Tuning a minibinder against an archaeal rhodanese domain

The binder covers a largely helical patch on a rhodanese domain-containing protein from Archaea, where methionine, leucine and phenylalanine side chains lie beside a pair of acidic residues. All structures here, and all verdicts on whether a mutation helps, hurts or leaves binding unchanged, come from computation rather than experiment.

Target: MQNIEYEEALAVAKQNGKKLVWLGSEPTDYIRSLLDLEEEVIEAADPMEMLNAPKEELLKYEGSVLVCYHGNTSAFVSEMIKDKHGIETFNLKGGITSIVGEIF

Starting binder, 74 residues: SEEKFLELLEEGKKDPKGKAKFLQYVIKEASGVDDFSFDDDENFGDIYKKLKKLVGPEKAIDIMTAFLLLMAFH

Here is the predicted structure of the unmutated complex.
């Protein structure tokens, strides 16, 4: 996995034609509002579904930035799909709490 | 014991030190590796990479996935 800071995350995802991928349990609308983001720049995925998904279903995430609360679950998911399928993703270092603080 | 498992799980839900302690417990119980350790600045990707070198990628994925399920559903 490639750790990335928030300052670059939106630009890198957009440059790759991809989105931020929220792995937490809150609705993406809440996270989008919390980060003051437009609707089309963030989406949701279930990390347990990703861990069990075949390569074909995960290819759409290549070049995406995975985001969780503290950058832990997203780091593991990112590393696992690289090991298992060769799919490269970014991990938001420190998760959303690195941006907005401990509000969960 | 079942009581110790539940105690460590509850500590794991409360704070990062408890979470690290519970992860350490899960790794020890699932792998039998007594001397596995990790620092506070290591994320779950780093921990997975260290674990897979000791038990192989398949078992490491199973252990880390089981840990995440326990934290999400308990």
């Amino acid at each position: 996995m490639q750790n990335i800071e928030y300052e670059e995350a939106l630009a890198v995802a957009k440059q790759n034609g991809k989105k931020l991928v929220w792995l937490g349990s809150e609705p993406t609308d809440y996270i989008r509002s919390l980060l003051d983001l437009e609707e089309e720049v963030i989406e949701a995925a279930d990390p347990m579904e990703m861990l069990n998904a075949p390569k074909e279903e995960l290819l759409k995430y290549e070049g995406s930035v995975l985001v969780c609360y503290h950058g832990n679950t997203s780091a593991f998911v990112s590393e696992m799909i690289k090991d298992k399928h060769g799919i490269e993703t970014f991990n938001l270092k420190g998760g959303i709490t690195s941006i907005v603080g401990e509000i969960f | 014991s079942e009581e110790k498992f539940l105690e460590l799980l509850e500590e794991g839900k409360k704070d990062p030190k408890g979470k690290a302690k519970f992860l350490q417990y899960v790794i020890k119980e699932a792998s039998g590796v007594d001397d596995f350790s990790f620092d506070d600045d290591e994320n779950f990707g780093d921990i997975y990479k260290k674990l897979k070198k000791l038990v192989g990628p398949e078992k490491a994925i199973d252990i880390m996935t089981a840990f995440l399920l326990l934290m999400a559903f308990h």

At the outset, binder N43 rests on target A75, and F44 contacts target N72. From the binder's third helix, Y48, K49 and K52 face the target's F76, E79 and D83. From its fourth, I61, M64, T65, L68 and L69 cover the target's M48, L51, F76 and M80. All mutations are in the binder. Each variant is built on and compared with the baseline, the best design so far.

1. K49Q+P57M+A72G is predicted to bind better. K49 only lay against target E79, whereas glutamine also hydrogen-bonds to target E79 and D83. M57, in the fourth helix, reaches target D83, which proline did not. Loop position 72 makes no lasting contact either way, but neighboring F73 now meets target T73. The credit cannot be divided among the mutations, and all three enter the baseline.

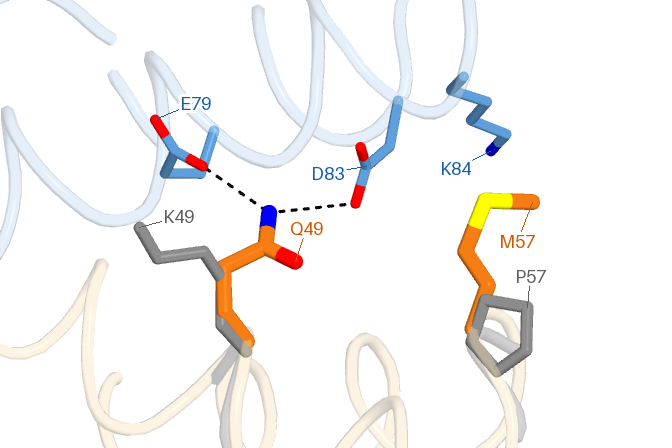
K49Q and P57M beside target E79, D83 and K84, with old side chains in gray, new ones in orange and target residues in blue. Each close-up shows one of several predicted models, with close polar atoms joined by dashes; some don't hold up in repeat predictions, and the text doesn't count them.

2. E3P+I47V+L68T leaves predicted binding about the same. Positions 3 and 47 stay off the target. In the fourth helix, the smaller threonine trades leucine's contact with target F76 for target M48 and L51, while binder K52 and F73 lose some packing. The exchanges may roughly cancel, and the baseline stays.

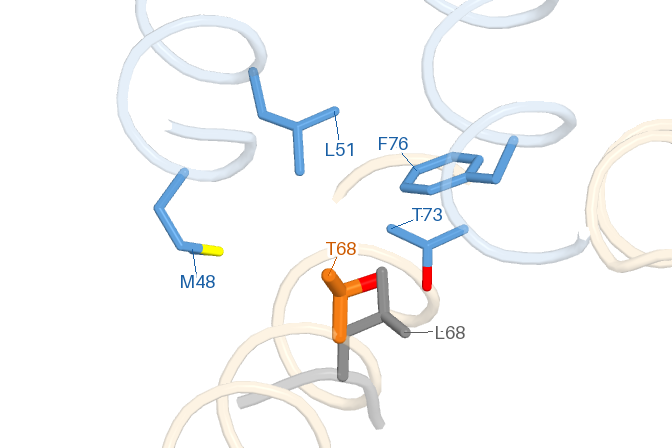
L68T with target M48, L51, T73 and F76.

3. Q49K+L69M+H74Q is neither favored nor disfavored by the calculation. Lysine gives up the hydrogen bonds to target E79 and D83, and methionine takes over leucine's contact with target M48. At the binder's tip, H74 only grazed the target, but Q74 forms backbone hydrogen bonds with target H70 and T73, possibly offsetting the loss. Nothing is carried forward.

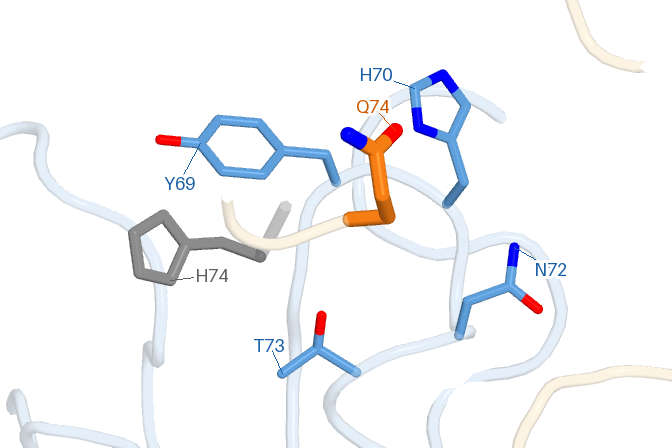
H74Q near target Y69, H70, N72 and T73, with the old binder laid onto the new pose.

4. F44I+L69S+F73Y is much less likely to bind, by the model, which finds no reliable placement for it. The replaced residues contacted target N72, M48 and T73, respectively. A small, polar serine would cover a methionine poorly, though either other mutation could also be responsible.

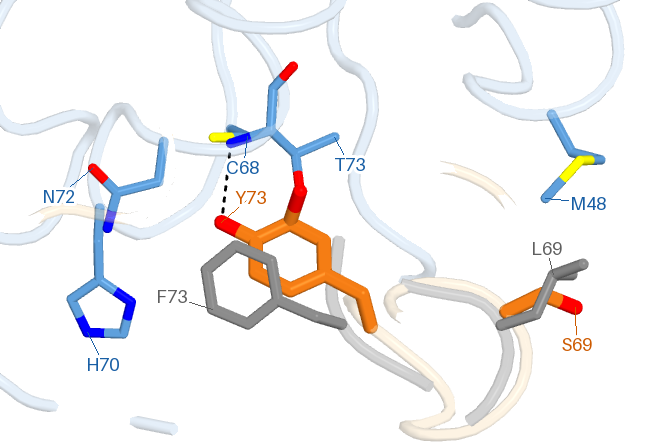
F73Y and L69S with target M48, H70, N72 and T73.

5. G45E+L68R+L69E is a far poorer predicted binder, with no dependable docked structure. Charges replace the leucines that covered target F76 and M48, and burying charge against nonpolar groups is usually costly. G45, in the third helix, sits close to target A75, F76 and E79, where glutamate could add both crowding and repulsion.

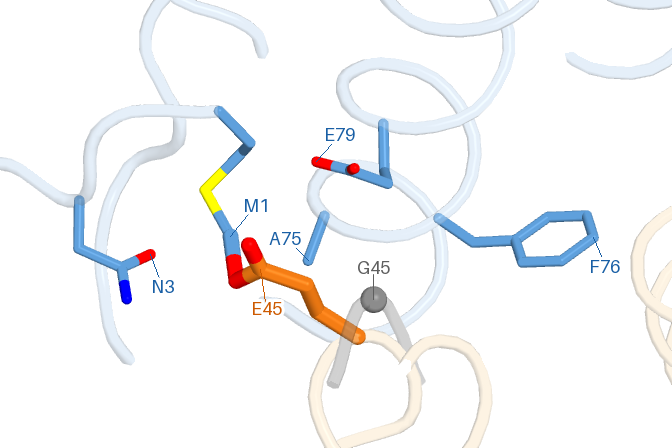
G45E with target M1, N3, A75, F76 and E79.

6. For G45A+Y48R+M64V, the predicted effect is strongly negative, and the binder's position becomes uncertain. Y48 lay across target F76 and E79 and hydrogen-bonded to target D83. Arginine could pair with the acids but lacks the ring. Valine shortens another side chain that touched target F76, and alanine adds a methyl where space may be tight.

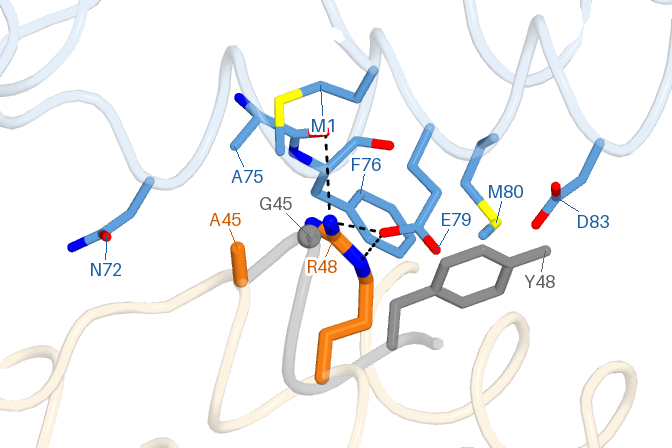
Y48R and G45A with target A75, F76, E79, M80 and D83.

7. F44Y+G45M+I61Y is predicted to bind much worse. Y44 moves onto target F76 and loses the backbone hydrogen bond to target N72. M45 reaches target M1 and E79, while Y61 keeps target M80 and adds target K84 and the L51 backbone. However, binder N43 and Q49 lose their packing on target A75 and E79. A side chain at 45 may wedge this end of the helix out of place despite the added contacts.

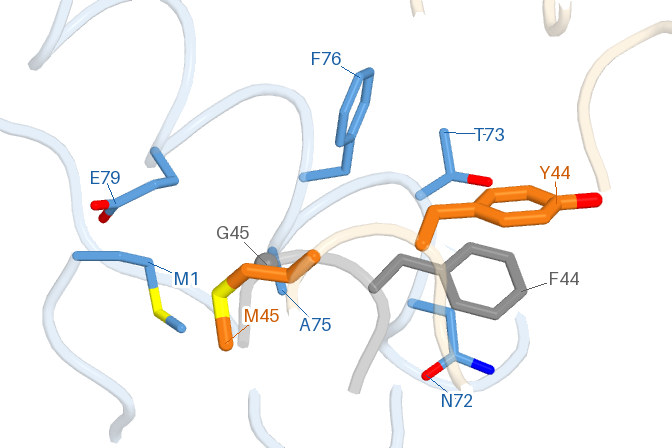
G45M and F44Y with target M1, N72, A75, F76 and E79.

8. The calculation strongly disfavors F44S+Y48H+T65L and yields no convincing complex. Histidine keeps a ring at 48 but is shorter than tyrosine, so it may not span target F76 to D83. Serine removes the ring beside target N72, and leucine enlarges the residue touching target M48.

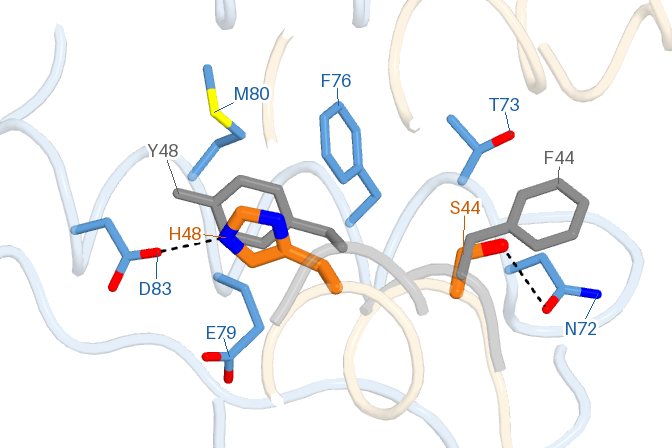
Y48H and F44S with target N72, F76, E79 and D83.

9. F44S+T65I+H74Y is about as likely to bind as the baseline, by the model. Serine preserves both the packing and the backbone hydrogen bond at target N72, so the ring at 44 is dispensable in this setting. I65 touches target F76 instead of M48, and Y74 forms backbone hydrogen bonds with target H70, N72 and T73. Since F44S is tolerated here, suspicion for variant 8 shifts toward Y48H or T65L. The baseline is unchanged.

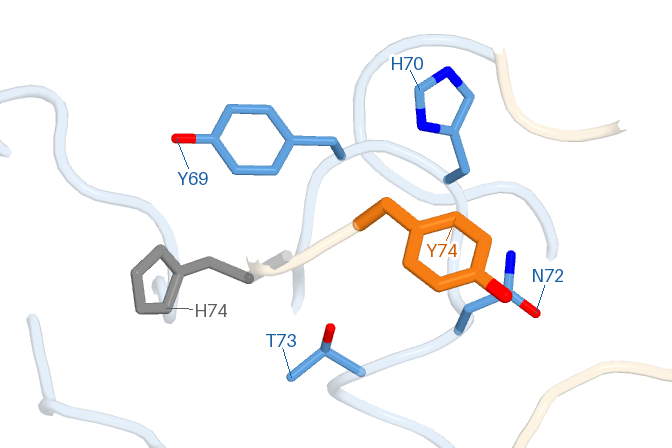
H74Y near target Y69, H70, N72 and T73, with the old binder laid onto the new pose.

10. K19L+E29K+D39S is a better predicted binder. Positions 19 and 29, in the second helix, and 39, in a loop, have no sustained target contact before or after. Elsewhere, binder H74 gains backbone hydrogen bonds with target G71 and N72. The effect may come through the binder's fold or charge, but the contacts do not show how. This variant becomes the baseline.

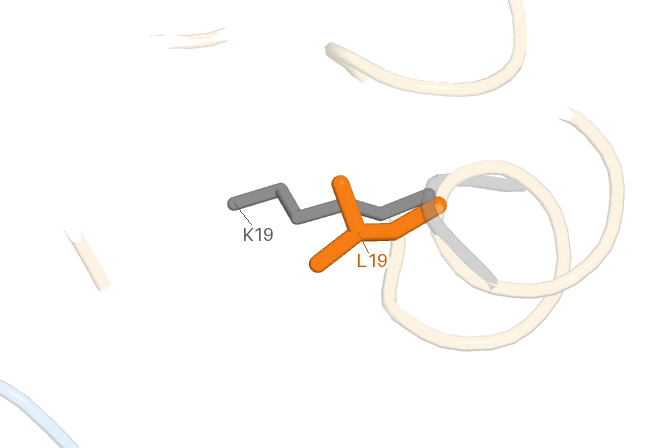
K19L, with no target residue near enough to be drawn.

11. With A30Q+E42F+F73Y, the predicted effect is negative. Positions 30 and 42 remain away from the target. In the baseline, F73 in the terminal loop nestles against target P47, M48 and T73, but tyrosine merely brushes T73. Binder H74 also loses its backbone pairing with target H70, G71 and N72. The added hydroxyl may fit this largely nonpolar spot badly and dislodge the tail.

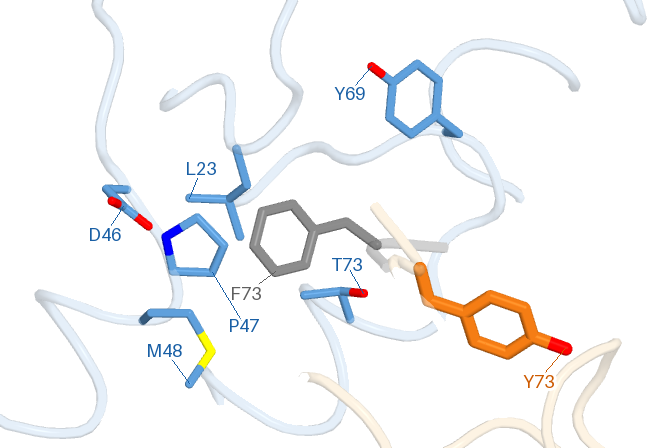
F73Y with target P47, M48, Y69 and T73.

12. F44W+Q49I+F73W is predicted to bind far worse. W44 retains the contacts with target N72. Isoleucine still touches target E79, but its side chain cannot hydrogen-bond to the acids. W73 leaves phenylalanine's site for target Y69 and H70, perhaps because it is too large, and binder L68 slips from target F76 to T73.

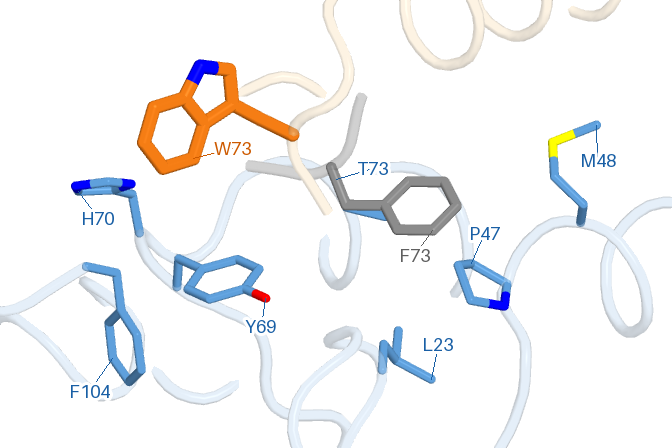
F73W with target P47, M48, Y69, H70 and T73.

13. Q49R+L69M+H74Q makes little difference to predicted binding. Arginine replaces glutamine's hydrogen bonds with a salt bridge to target E79, and M69 again covers target M48. Q74 keeps backbone bonds to target H70 and T73 but not to G71 and N72. As in variant 3, a long polar residue at 49 and methionine at 69 seem acceptable, though none is adopted.

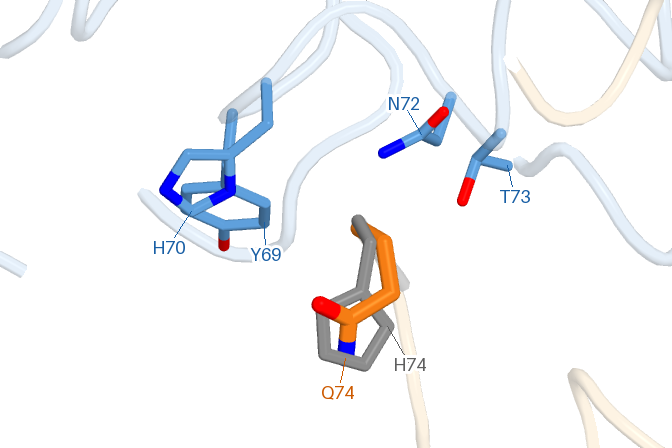
H74Q with target Y69, H70, N72 and T73.

14. D46F+Y48N+T65W is heavily disfavored by the calculation, which cannot settle on a bound arrangement. Asparagine is probably too short to replace tyrosine across target F76, E79 and D83. Tryptophan adds considerable bulk where threonine met target M48. D46, in the third helix, had only skimmed target M1.

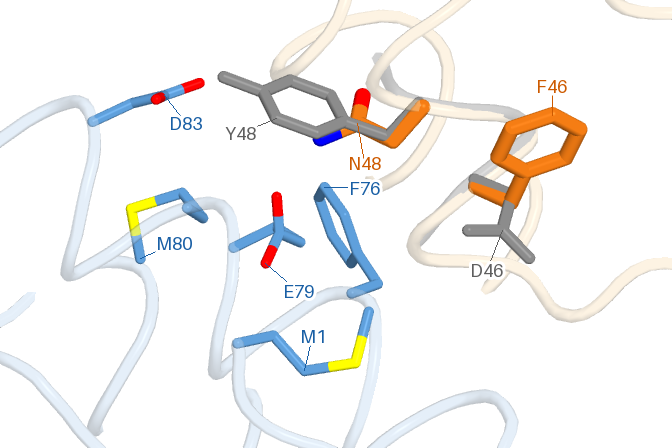
Y48N and D46F near target M1, F76, E79 and D83, with the variant laid onto the earlier design's pose.

15. F44L+E58P+L69Y is a much poorer predicted binder. L44 maintains the contacts with target N72, and Y69 still touches target M48, but binder H74 loses its bonds to target G71 and N72. Proline removes a faint contact with target K84 and could strain the fourth helix. These modest contact changes do not explain so large a drop.

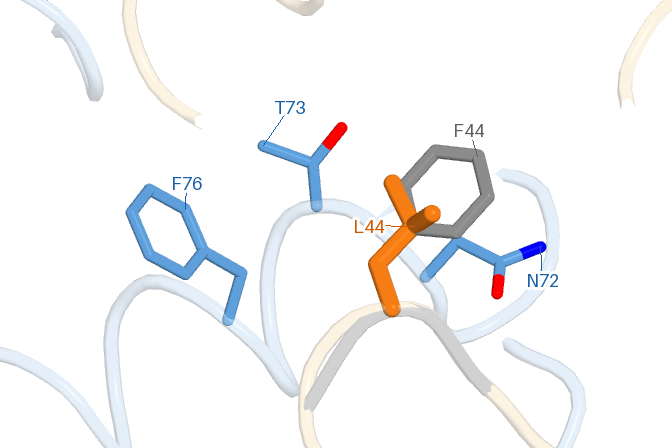
F44L with target N72, T73 and F76.

16. F44Y+G45F+L68W is far less likely to bind, by the model, and has no trustworthy docking position. Every mutation adds bulk: beside target N72, in the narrow space by target A75 and F76, and where leucine touched target F76. Crowding is plausible, especially as each replacement of G45 has accompanied a steep fall.

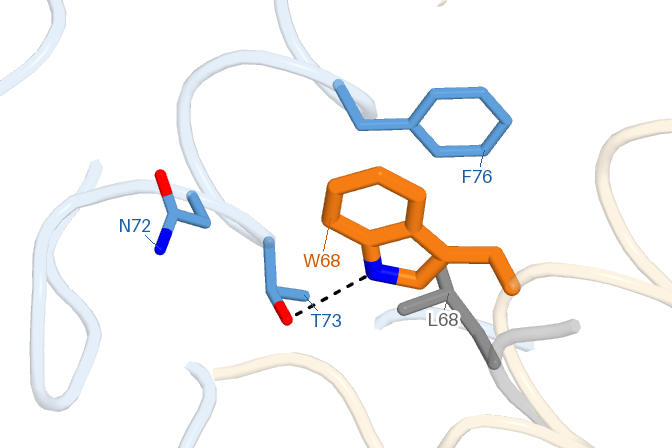
L68W with target N72, T73 and F76.

17. The predicted effect of F44A+Y48M+I61K is sharply negative, leaving the binding mode unresolved. Methionine is hydrophobic but has no hydroxyl to offer target D83. Lysine brings a charge to where isoleucine covered target M80. Alanine shrinks the residue by target N72, although serine was tolerated there in variant 9.

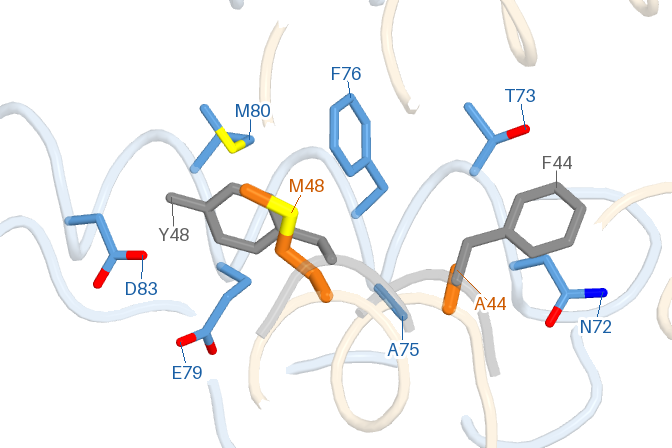
Y48M and F44A with target N72, F76, E79, M80 and D83.

18. L68K+L69Y+F73L is predicted to bind much worse. K68 abandons target F76 for P47 and T73, while the binder's new tyrosine stays on target M48. L73 hardly reaches target T73 and lets go of P47 and M48, and binder H74 loses its backbone pairing with target H70, G71 and N72. As in variant 11, this suggests that phenylalanine at 73 helps hold the tail in place.

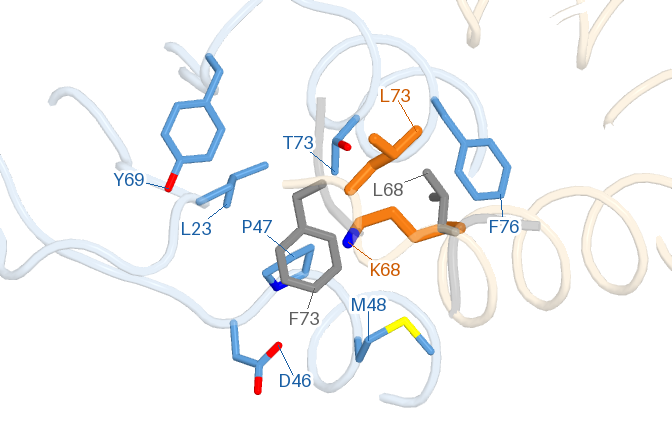
F73L and L68K with target P47, M48, T73 and F76.

19. The calculation strongly disfavors F44S+Y48A+F73Y, giving no credible bound structure. Alanine strips away the ring and hydroxyl that engaged target F76, E79 and D83. Serine at 44, beside target N72, has been tolerated before, whereas tyrosine at 73 previously drew away from target P47 and M48. The changes at 48 and 73 are thus the likelier causes.

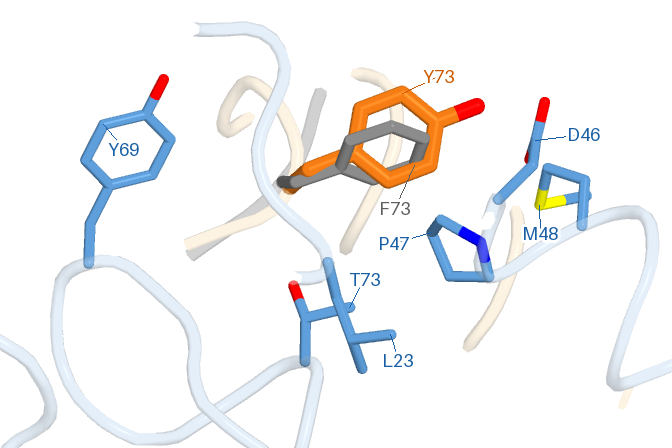
F73Y with target P47, M48, Y69 and T73.

The best design overall is variant 10, carrying K19L+E29K+D39S+K49Q+P57M+A72G. It is predicted to bind far better than the start, and its interface is modelled with confidence.

Final binder: SEEKFLELLEEGKKDPKGLAKFLQYVIKKASGVDDFSFSDDENFGDIYQKLKKLVGMEKAIDIMTAFLLLMGFH

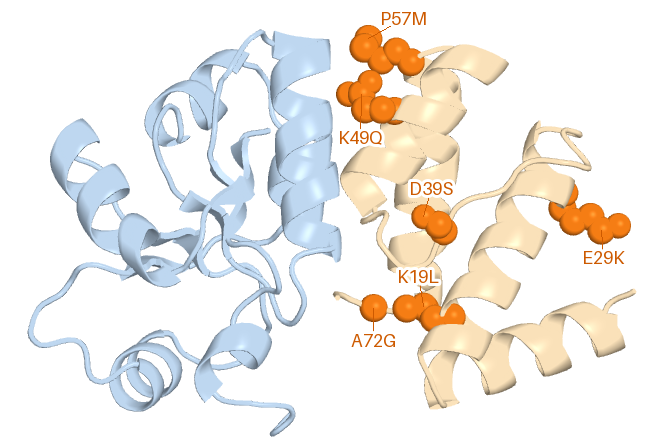
The whole final complex, with the target in pale blue, the binder in pale orange and side chains that differ from the start as orange spheres.

What does this target want? Mutations always came in groups, so the preferences at single positions are inferences. In the binder's third helix, the predictions favor tyrosine at 48, covering target F76 and bonding to D83, and glycine at 45. Every variant replacing either fares far worse. Facing target E79 and D83, they favor a long polar residue at 49 (glutamine, with lysine or arginine tolerated), alongside the salt bridge from K52. Position 44 seems to need its backbone bond to target N72 more than its ring, although that bond alone does not rescue a variant.

Against target M48, F76 and M80, the predictions favor moderately sized, uncharged side chains: I61, M64, threonine or isoleucine at 65, leucine or threonine at 68, and leucine or methionine at 69. At the tail, they favor phenylalanine at 73 against target P47, M48 and T73, while 74 bonds through its backbone and accepts histidine, glutamine or tyrosine. They argue against charges or large rings at 61, 68 and 69, any side chain at 45, and even close substitutes for Y48 or F73.